# Side-chain edits at the interface of a nanobody and a HIT family protein

The target is a histidine triad (HIT) family protein from the Bacteroidota/Chlorobiota group, possibly one domain of a longer chain. Its binding site combines a helical face, bearing both leucines and charged residues, with neighbouring strands and loops.

Target sequence: MKKEDCIFCNIESGAIILNNEMGFVIKDKYPQSKGHLLIIPNDHYENYFDLPEDIRNSLWDLADKAKLLCDSELSPPGYNININNGRSAGQIVMHAHIHLIPRYAK

Starting nanobody sequence: QVQLVESGGGVVQPGRSLRLSCAASGFPIGSYRMGWYRQAPGKQRELVASIGVLGDRTNYADSVKGRFTISRDNSKNTMYLQMNSLKPEDTAVYYCARMQLKVRRPTYTVDYWGQGTQVTVSS

Predicted starting complex, target first:
Amino acid sequence: MKKEDCIFCNIESGAIILNNEMGFVIKDKYPQSKGHLLIIPNDHYENYFDLPEDIRNSLWDLADKAKLLCDSELSPPGYNININNGRSAGQIVMHAHIHLIPRYAK
Amino acid sequence: QVQLVESGGGVVQPGRSLRLSCAASGFPIGSYRMGWYRQAPGKQRELVASIGVLGDRTNYADSVKGRFTISRDNSKNTMYLQMNSLKPEDTAVYYCARMQLKVRRPTYTVDYWGQGTQVTVSS
């Protein structure tokens, strides 16, 4: 299920660095840190809480792979995982996505 | 269909330079860790240089550090190896490689190889 005017529904294949049956990983266009990744379902759902269980589980499998990629290339000592649900929580693109944000020593 | 085609090999004198190219097709080169390997006669194939997916992190074999530079141009779907100050010990067939991260261990294996290009450094 896709929307024509949604940027995450219409991602260029060349931007995808990992994927599985139900989702994909891209670099954040406006990263909070080096290696900031987005884990995004193929289908359009606005809110994380609207995701079917199988899609939700698939995204976390993909997040594990994304973390391994960051480990192997950047070796960050820590990570934040963030999900903005709704405009009041700072969600700007209304297509559910998980932020994986590497964090480095302060 | 994944293809990797090397070019730029040849015969050169010690101290000279060569630039190898690897033209990729069937996949976007910027989405994979890419590497250059070499195999000298009677020796095992060894990693020479690699370039990662996140940022411009590069790794080099100790024997080539400071002399070789790996790079890629995602708009041309091409990877390069600039080889300066060549030595007779650099004589080998050079292979372009696409590398895949193992799911259970943060290690890479090669899933596709190019055909190779011969580099010969001799006086």

Numbering runs sequentially along each chain and follows no antibody scheme. All structures here are predicted, and each outcome reflects a computed assessment of the interface rather than a measurement.

In the starting design, CDR1 lies against target Gly14 and Ile16, CDR2 reaches Ile17, Lys27 and the helix around Glu73, and CDR3 covers the helical face around Leu69. Each variant makes one edit to the current lead, the best design so far, and is compared with it.

## Serine 31 to leucine

In CDR1, Ser31 forms a hydrogen bond with the backbone of target Ile16. Leucine here is predicted to destabilize the complex. The variant cannot be placed reliably, but loss of the hydrogen-bonding hydroxyl is a plausible cause.

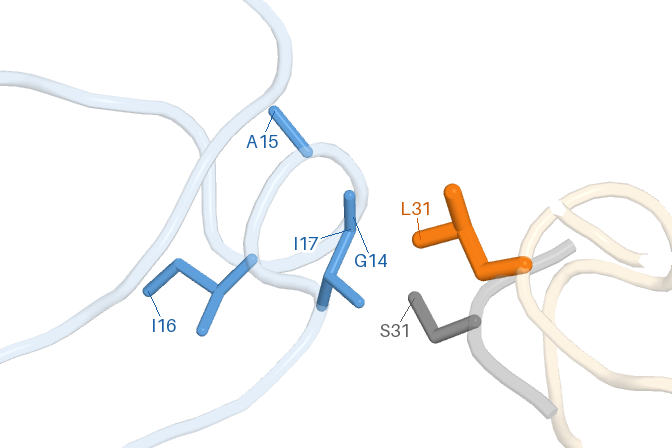
Serine 31 to leucine, with the old side chain in gray, the new one in orange, and target Gly14, Ala15, Ile16 and Ile17 in blue. Each close-up shows one of several predicted models, with close polar atoms joined by dashes; the text counts only contacts that most of the models share.

## Leucine 101 to valine

Leu101 of CDR3 rests against target Leu68 and Leu69. The valine variant is expected to be a weaker binder. Its geometry is uncertain, though a shorter side chain may fail to reach these leucines.

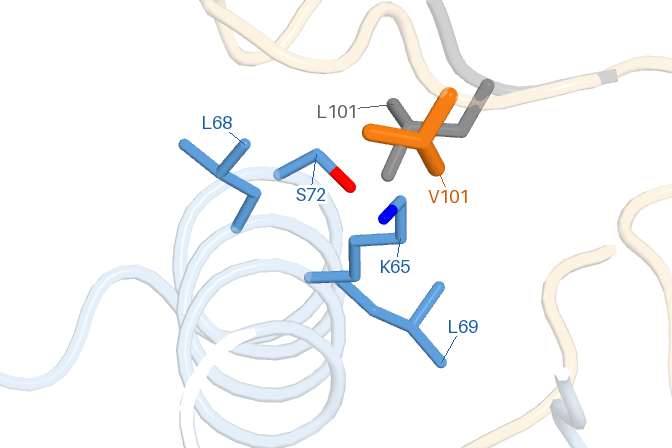
Leucine 101 to valine, beside target Lys65, Leu68, Leu69 and Ser72.

## Leucine 54 to valine

Leu54 of CDR2 sits among target Leu69, Cys70, Glu73 and Leu74, with a backbone hydrogen bond to Glu73. Valine is predicted to destabilize the complex. No dependable arrangement emerges, but valine's smaller size and branching next to the backbone could both spoil the fit.

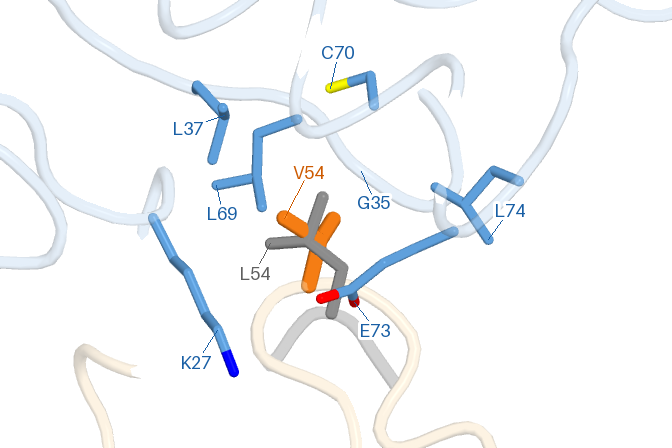
Leucine 54 to valine, with target residues including Leu69, Cys70, Glu73 and Leu74.

## Valine 103 to phenylalanine

Val103 of CDR3 only grazes target Lys65. With phenylalanine, the nanobody is expected to be a stronger binder, and this variant becomes the current lead. The ring meets target Leu18, Lys65 and Leu68, probably burying nonpolar surface that valine leaves exposed. Elsewhere, binder Leu54 gains contact with target Lys27 and binder Leu101 with target Ser72, while binder Tyr108 loses its hydrogen bond to that serine.

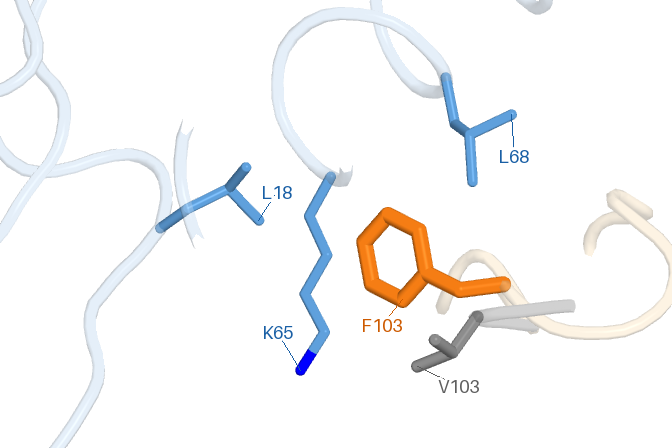
Valine 103 to phenylalanine, beside target Leu18, Lys65 and Leu68.

## Leucine 101 to valine alongside Phe103

In the current lead, binder Leu101 touches target Leu69 and Ser72. Shortening it to valine is predicted to destabilize the complex greatly, and the binding geometry becomes uncertain. The nearby phenylalanine apparently cannot substitute for leucine's reach.

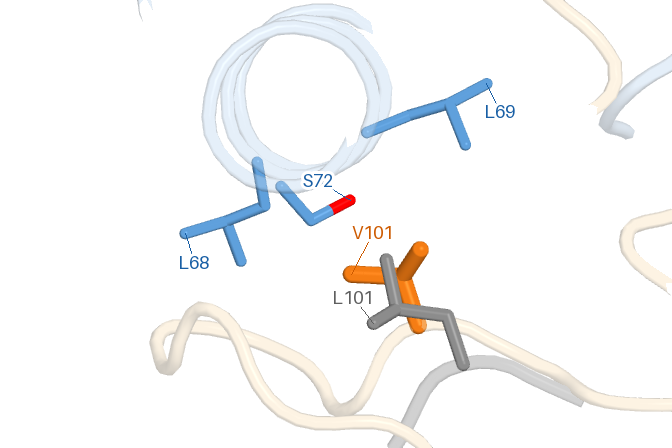
Leucine 101 to valine, with target Leu68, Leu69 and Ser72.

## Leucine 54 to isoleucine

Binder Leu54 now contacts target Lys27 as well as Leu69, Cys70, Glu73 and Leu74. Its isomer isoleucine is expected to give a weaker binder. The same partners and backbone hydrogen bond remain, and binder Tyr108 regains its bond to target Ser72, so the contacts do not explain the result. Valine and isoleucine both branch at the beta carbon, a shape this position may disfavor.

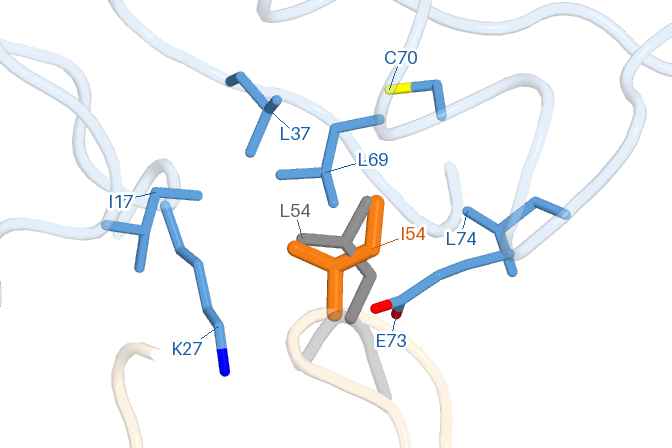
Leucine 54 to isoleucine, with target residues including Lys27, Leu69, Cys70, Glu73 and Leu74.

## Tyrosine 108 to arginine

Tyr108 of CDR3 is hydrogen-bonded to target Glu73. Arginine is predicted to destabilize the complex severely, leaving no trustworthy placement. Although arginine could in principle pair with glutamate, its flexible chain may be a poor replacement for a rigid ring.

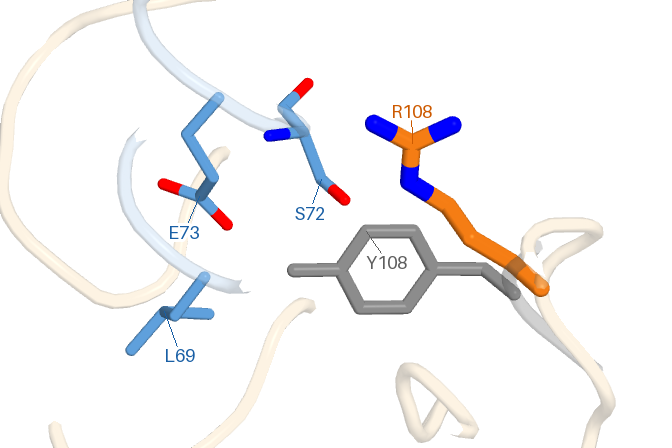
Tyrosine 108 to arginine, with the variant laid onto the earlier design's pose near target Leu69, Ser72 and Glu73.

## Glycine 52 to aspartate

Gly52 of CDR2 makes marginal contact with target Glu73. The aspartate variant is expected to be a weaker binder. Its carboxylate presses against Glu73, suggesting repulsion between like charges, and the salt bridge from binder Arg33 to that glutamate disappears. Binder Leu54 and Leu101 also lose contact with target Lys27 and Ser72, respectively.

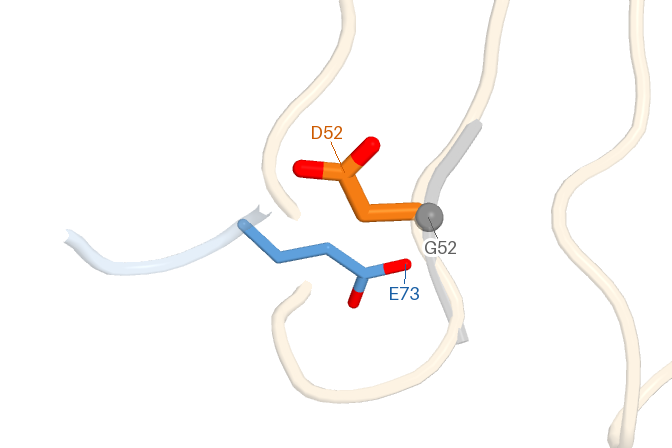
Glycine 52 to aspartate, beside target Glu73.

## Tyrosine 108 to tryptophan

This edit exchanges binder Tyr108, hydrogen-bonded to target Glu73, for a larger aromatic residue. It is predicted to stabilize the complex and joins Phe103 in the current lead. Tryptophan lies across target Leu69, Ser72 and Glu73 and forms a hydrogen bond with Ser72. This broader coverage seems to outweigh the loss of the salt bridge between binder Arg33 and target Glu73.

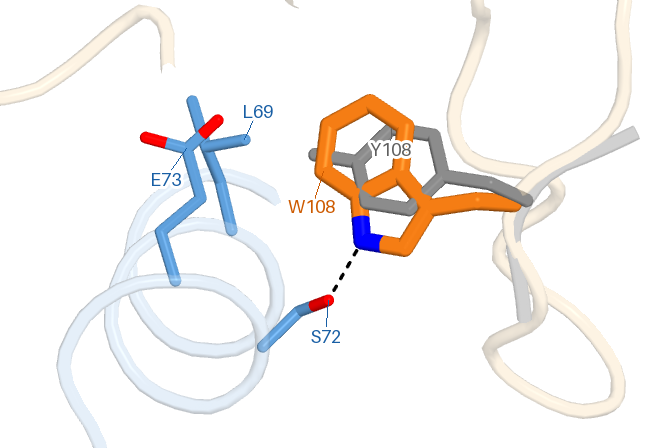
Tyrosine 108 to tryptophan, with target Leu69, Ser72 and Glu73.

## Arginine 33 to asparagine

Arg33 of CDR1 now only brushes target Ser72 and Glu73. With asparagine, the nanobody is expected to be a much weaker binder, and it cannot be positioned with confidence. Such sparse contacts do not account for so large an effect. Arginine may offset the glutamate's charge or support the neighbouring binder loops.

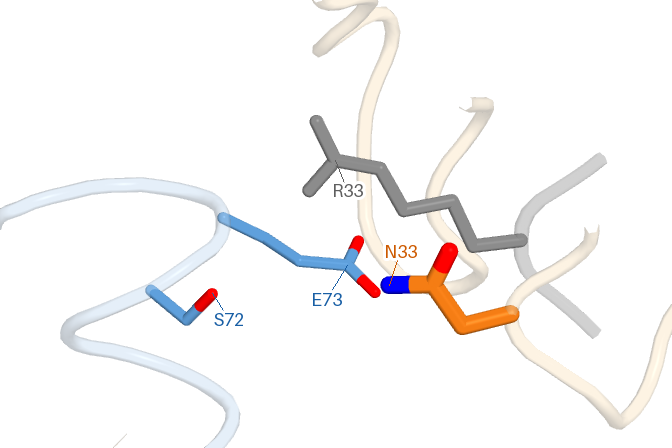
Arginine 33 to asparagine, near target Ser72 and Glu73.

## Phenylalanine 103 to aspartate

Binder Phe103 covers target Leu18, Lys65 and Leu68. Aspartate in its place is predicted to destabilize the complex. It scarcely reaches Leu68, and binder Leu101 loses contact with target Ser72, although binder Arg33 recovers its salt bridge. A short, charged side chain probably suits this largely nonpolar patch poorly.

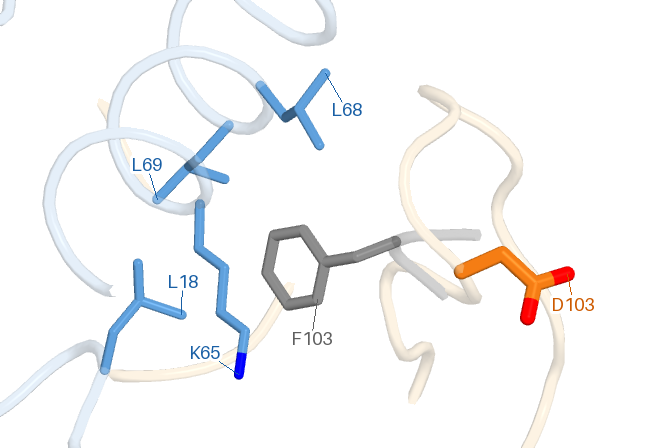
Phenylalanine 103 to aspartate, with target Leu18, Lys65, Leu68 and Leu69.

## Tryptophan 108 to asparagine

Binder Trp108 spans target Leu69, Ser72 and Glu73, with a hydrogen bond to the serine. A far weaker binder is expected with asparagine, and the modelled arrangement is unreliable. Asparagine can also form hydrogen bonds, so the likelier deficit is the missing ring surface.

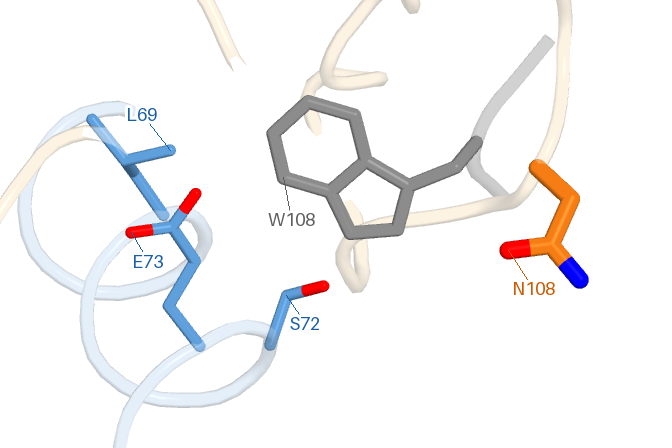
Tryptophan 108 to asparagine, with the variant laid onto the earlier design's pose near target Leu69, Ser72 and Glu73.

## Tryptophan 108 to threonine

Threonine replaces the same tryptophan over target Leu69, Ser72 and Glu73. The edit is predicted to destabilize the complex greatly. Only a glancing contact with Ser72 remains, and binder Val53 loses a contact with target Leu69. Threonine appears too small to cover this part of the helix.

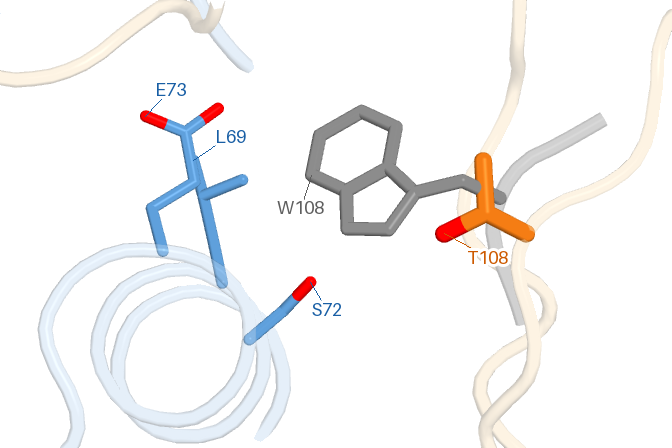
Tryptophan 108 to threonine, beside target Leu69, Ser72 and Glu73.

## Phenylalanine 103 to valine

Here binder Phe103, which contacts target Leu18, Lys65 and Leu68, returns to its starting identity while Trp108 stays. The variant is expected to be a much weaker binder. Valine still meets Lys65 and Leu68 but misses Leu18, suggesting that the ring's value lies partly in reaching from the helix to that strand.

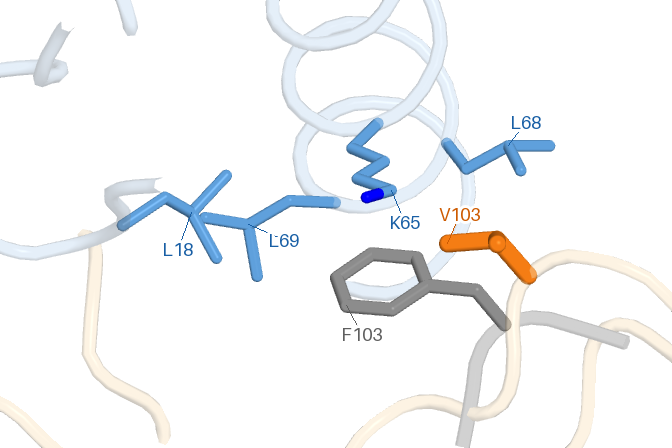
Phenylalanine 103 to valine, with target Leu18, Lys65, Leu68 and Leu69.

## Proline 28 to threonine

Pro28 of CDR1 rests on target Gly14. Threonine is predicted to stabilize the complex and is carried forward with Phe103 and Trp108. It touches the same glycine, while binder Leu54 loses its packing against target Glu73, so the contacts offer no clear explanation. Releasing proline's backbone constraint may let the loop settle more favorably.

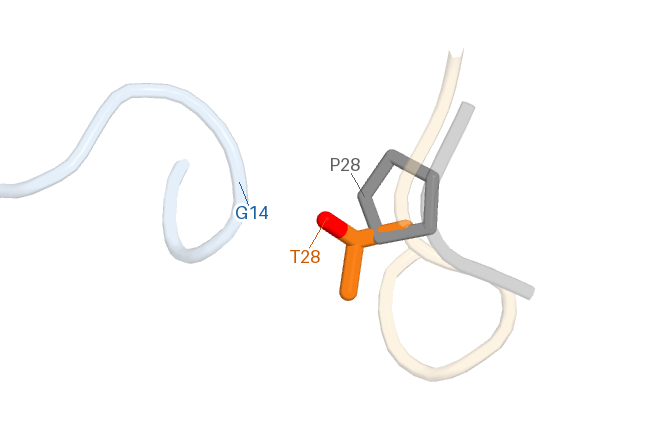
Proline 28 to threonine, beside target Gly14.

## Valine 53 to isoleucine

Val53 of CDR2 touches target Leu69 and Glu73 and makes backbone hydrogen bonds to Lys27 and Glu73. Isoleucine is predicted to leave the stability of the complex about the same, and the current lead keeps valine. The longer side chain adds contact with target Ile17, while binder Leu54 trades target Leu69 for Gly35. The backbone bonds persist, which may explain the tolerance.

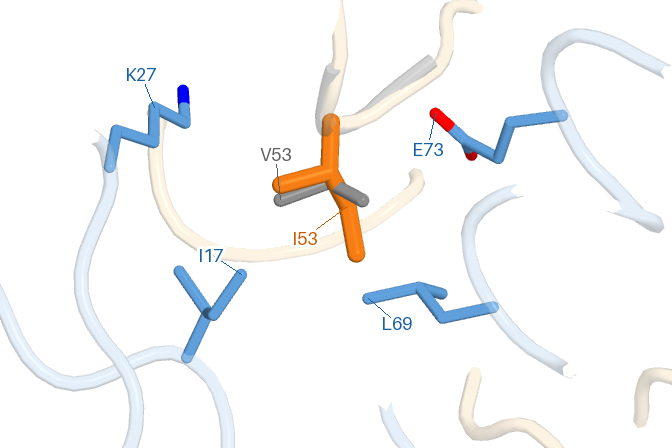
Valine 53 to isoleucine, with target Ile17, Lys27, Leu69 and Glu73.

## Phenylalanine 103 to glutamine

This edit puts a neutral, polar side chain where binder Phe103 meets target Leu18, Lys65 and Leu68. The result is expected to be a far weaker binder. Glutamine only skims Lys65, presumably leaving the leucines uncovered. Binder Gly30 also loses a backbone hydrogen bond to target Lys27, and binder Val53 and Leu101 lose some packing. The restored Arg33 salt bridge and Leu54 contact with target Glu73 do not appear to compensate.

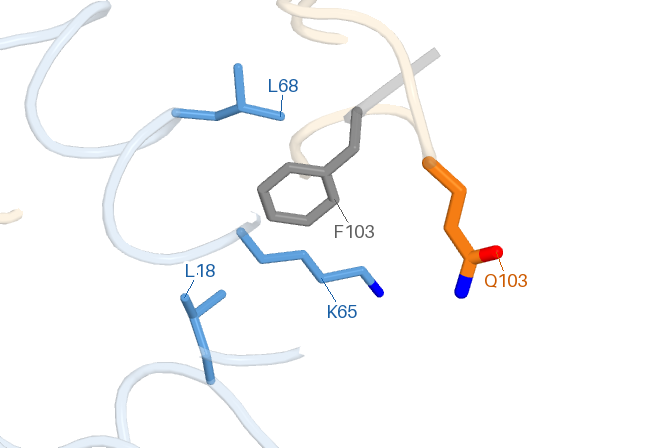
Phenylalanine 103 to glutamine, beside target Leu18, Lys65 and Leu68.

## Phenylalanine 103 to glutamate

Glutamate brings a negative charge to the patch of target Leu18, Lys65 and Leu68 beneath binder Phe103. It is predicted to destabilize the complex severely. A salt bridge forms with Lys65 and binder Arg33 again pairs with target Glu73, but the leucine contacts vanish. Binder Val53 and Leu101 also lose packing against target Glu73 and Ser72, respectively. Charge pairing here seems unable to repay the loss of nonpolar burial.

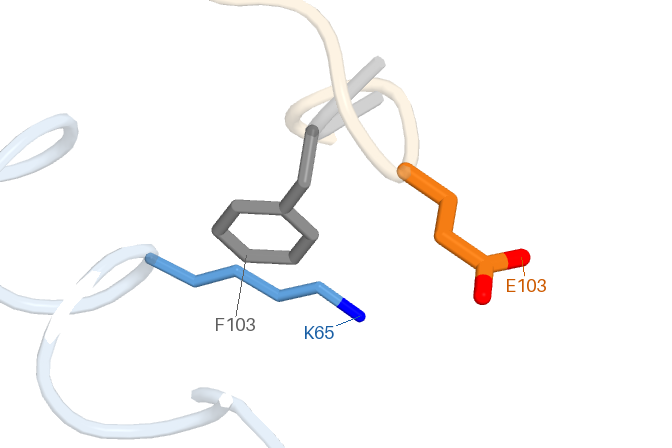
Phenylalanine 103 to glutamate, with the old binder laid onto the new pose beside target Lys65.

## The resulting design

The best design overall combines valine 103 to phenylalanine, tyrosine 108 to tryptophan and proline 28 to threonine. It is expected to be a much stronger binder than the starting nanobody, and its interface is predicted with confidence.

Final sequence: QVQLVESGGGVVQPGRSLRLSCAASGFTIGSYRMGWYRQAPGKQRELVASIGVLGDRTNYADSVKGRFTISRDNSKNTMYLQMNSLKPEDTAVYYCARMQLKFRRPTWTVDYWGQGTQVTVSS

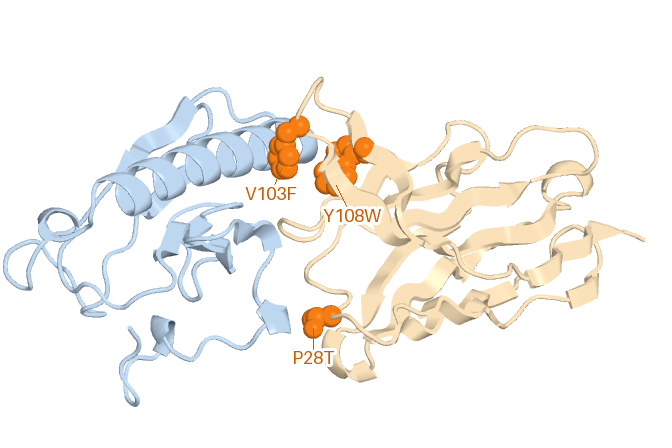
The whole final complex, with the target in pale blue, the binder in pale orange and the side chains that differ from the start as orange spheres.

## What the target wants from a binder

The predictions favor large aromatic side chains in CDR3: phenylalanine at 103 to span target Leu18, Lys65 and Leu68, and tryptophan at 108 to cover target Leu69, Ser72 and Glu73. They also favor leucine at binder positions 54 and 101, both against the helix. Position 53 accepts valine or isoleucine, with its backbone bonded to target Lys27 and Glu73. In CDR1, the preferred residues among those tried are threonine at 28, arginine at 33 despite its slight contact, and serine at 31, which in the final design bonds to the backbone of target Gly14.

The same predictions argue against beta-branched replacements at 54, valine at 101, smaller or charged replacements for either aromatic residue, and aspartate at 52 beside target Glu73. Above all, they favor keeping the nonpolar surface of this site covered over trading a well-placed ring for a possible salt bridge.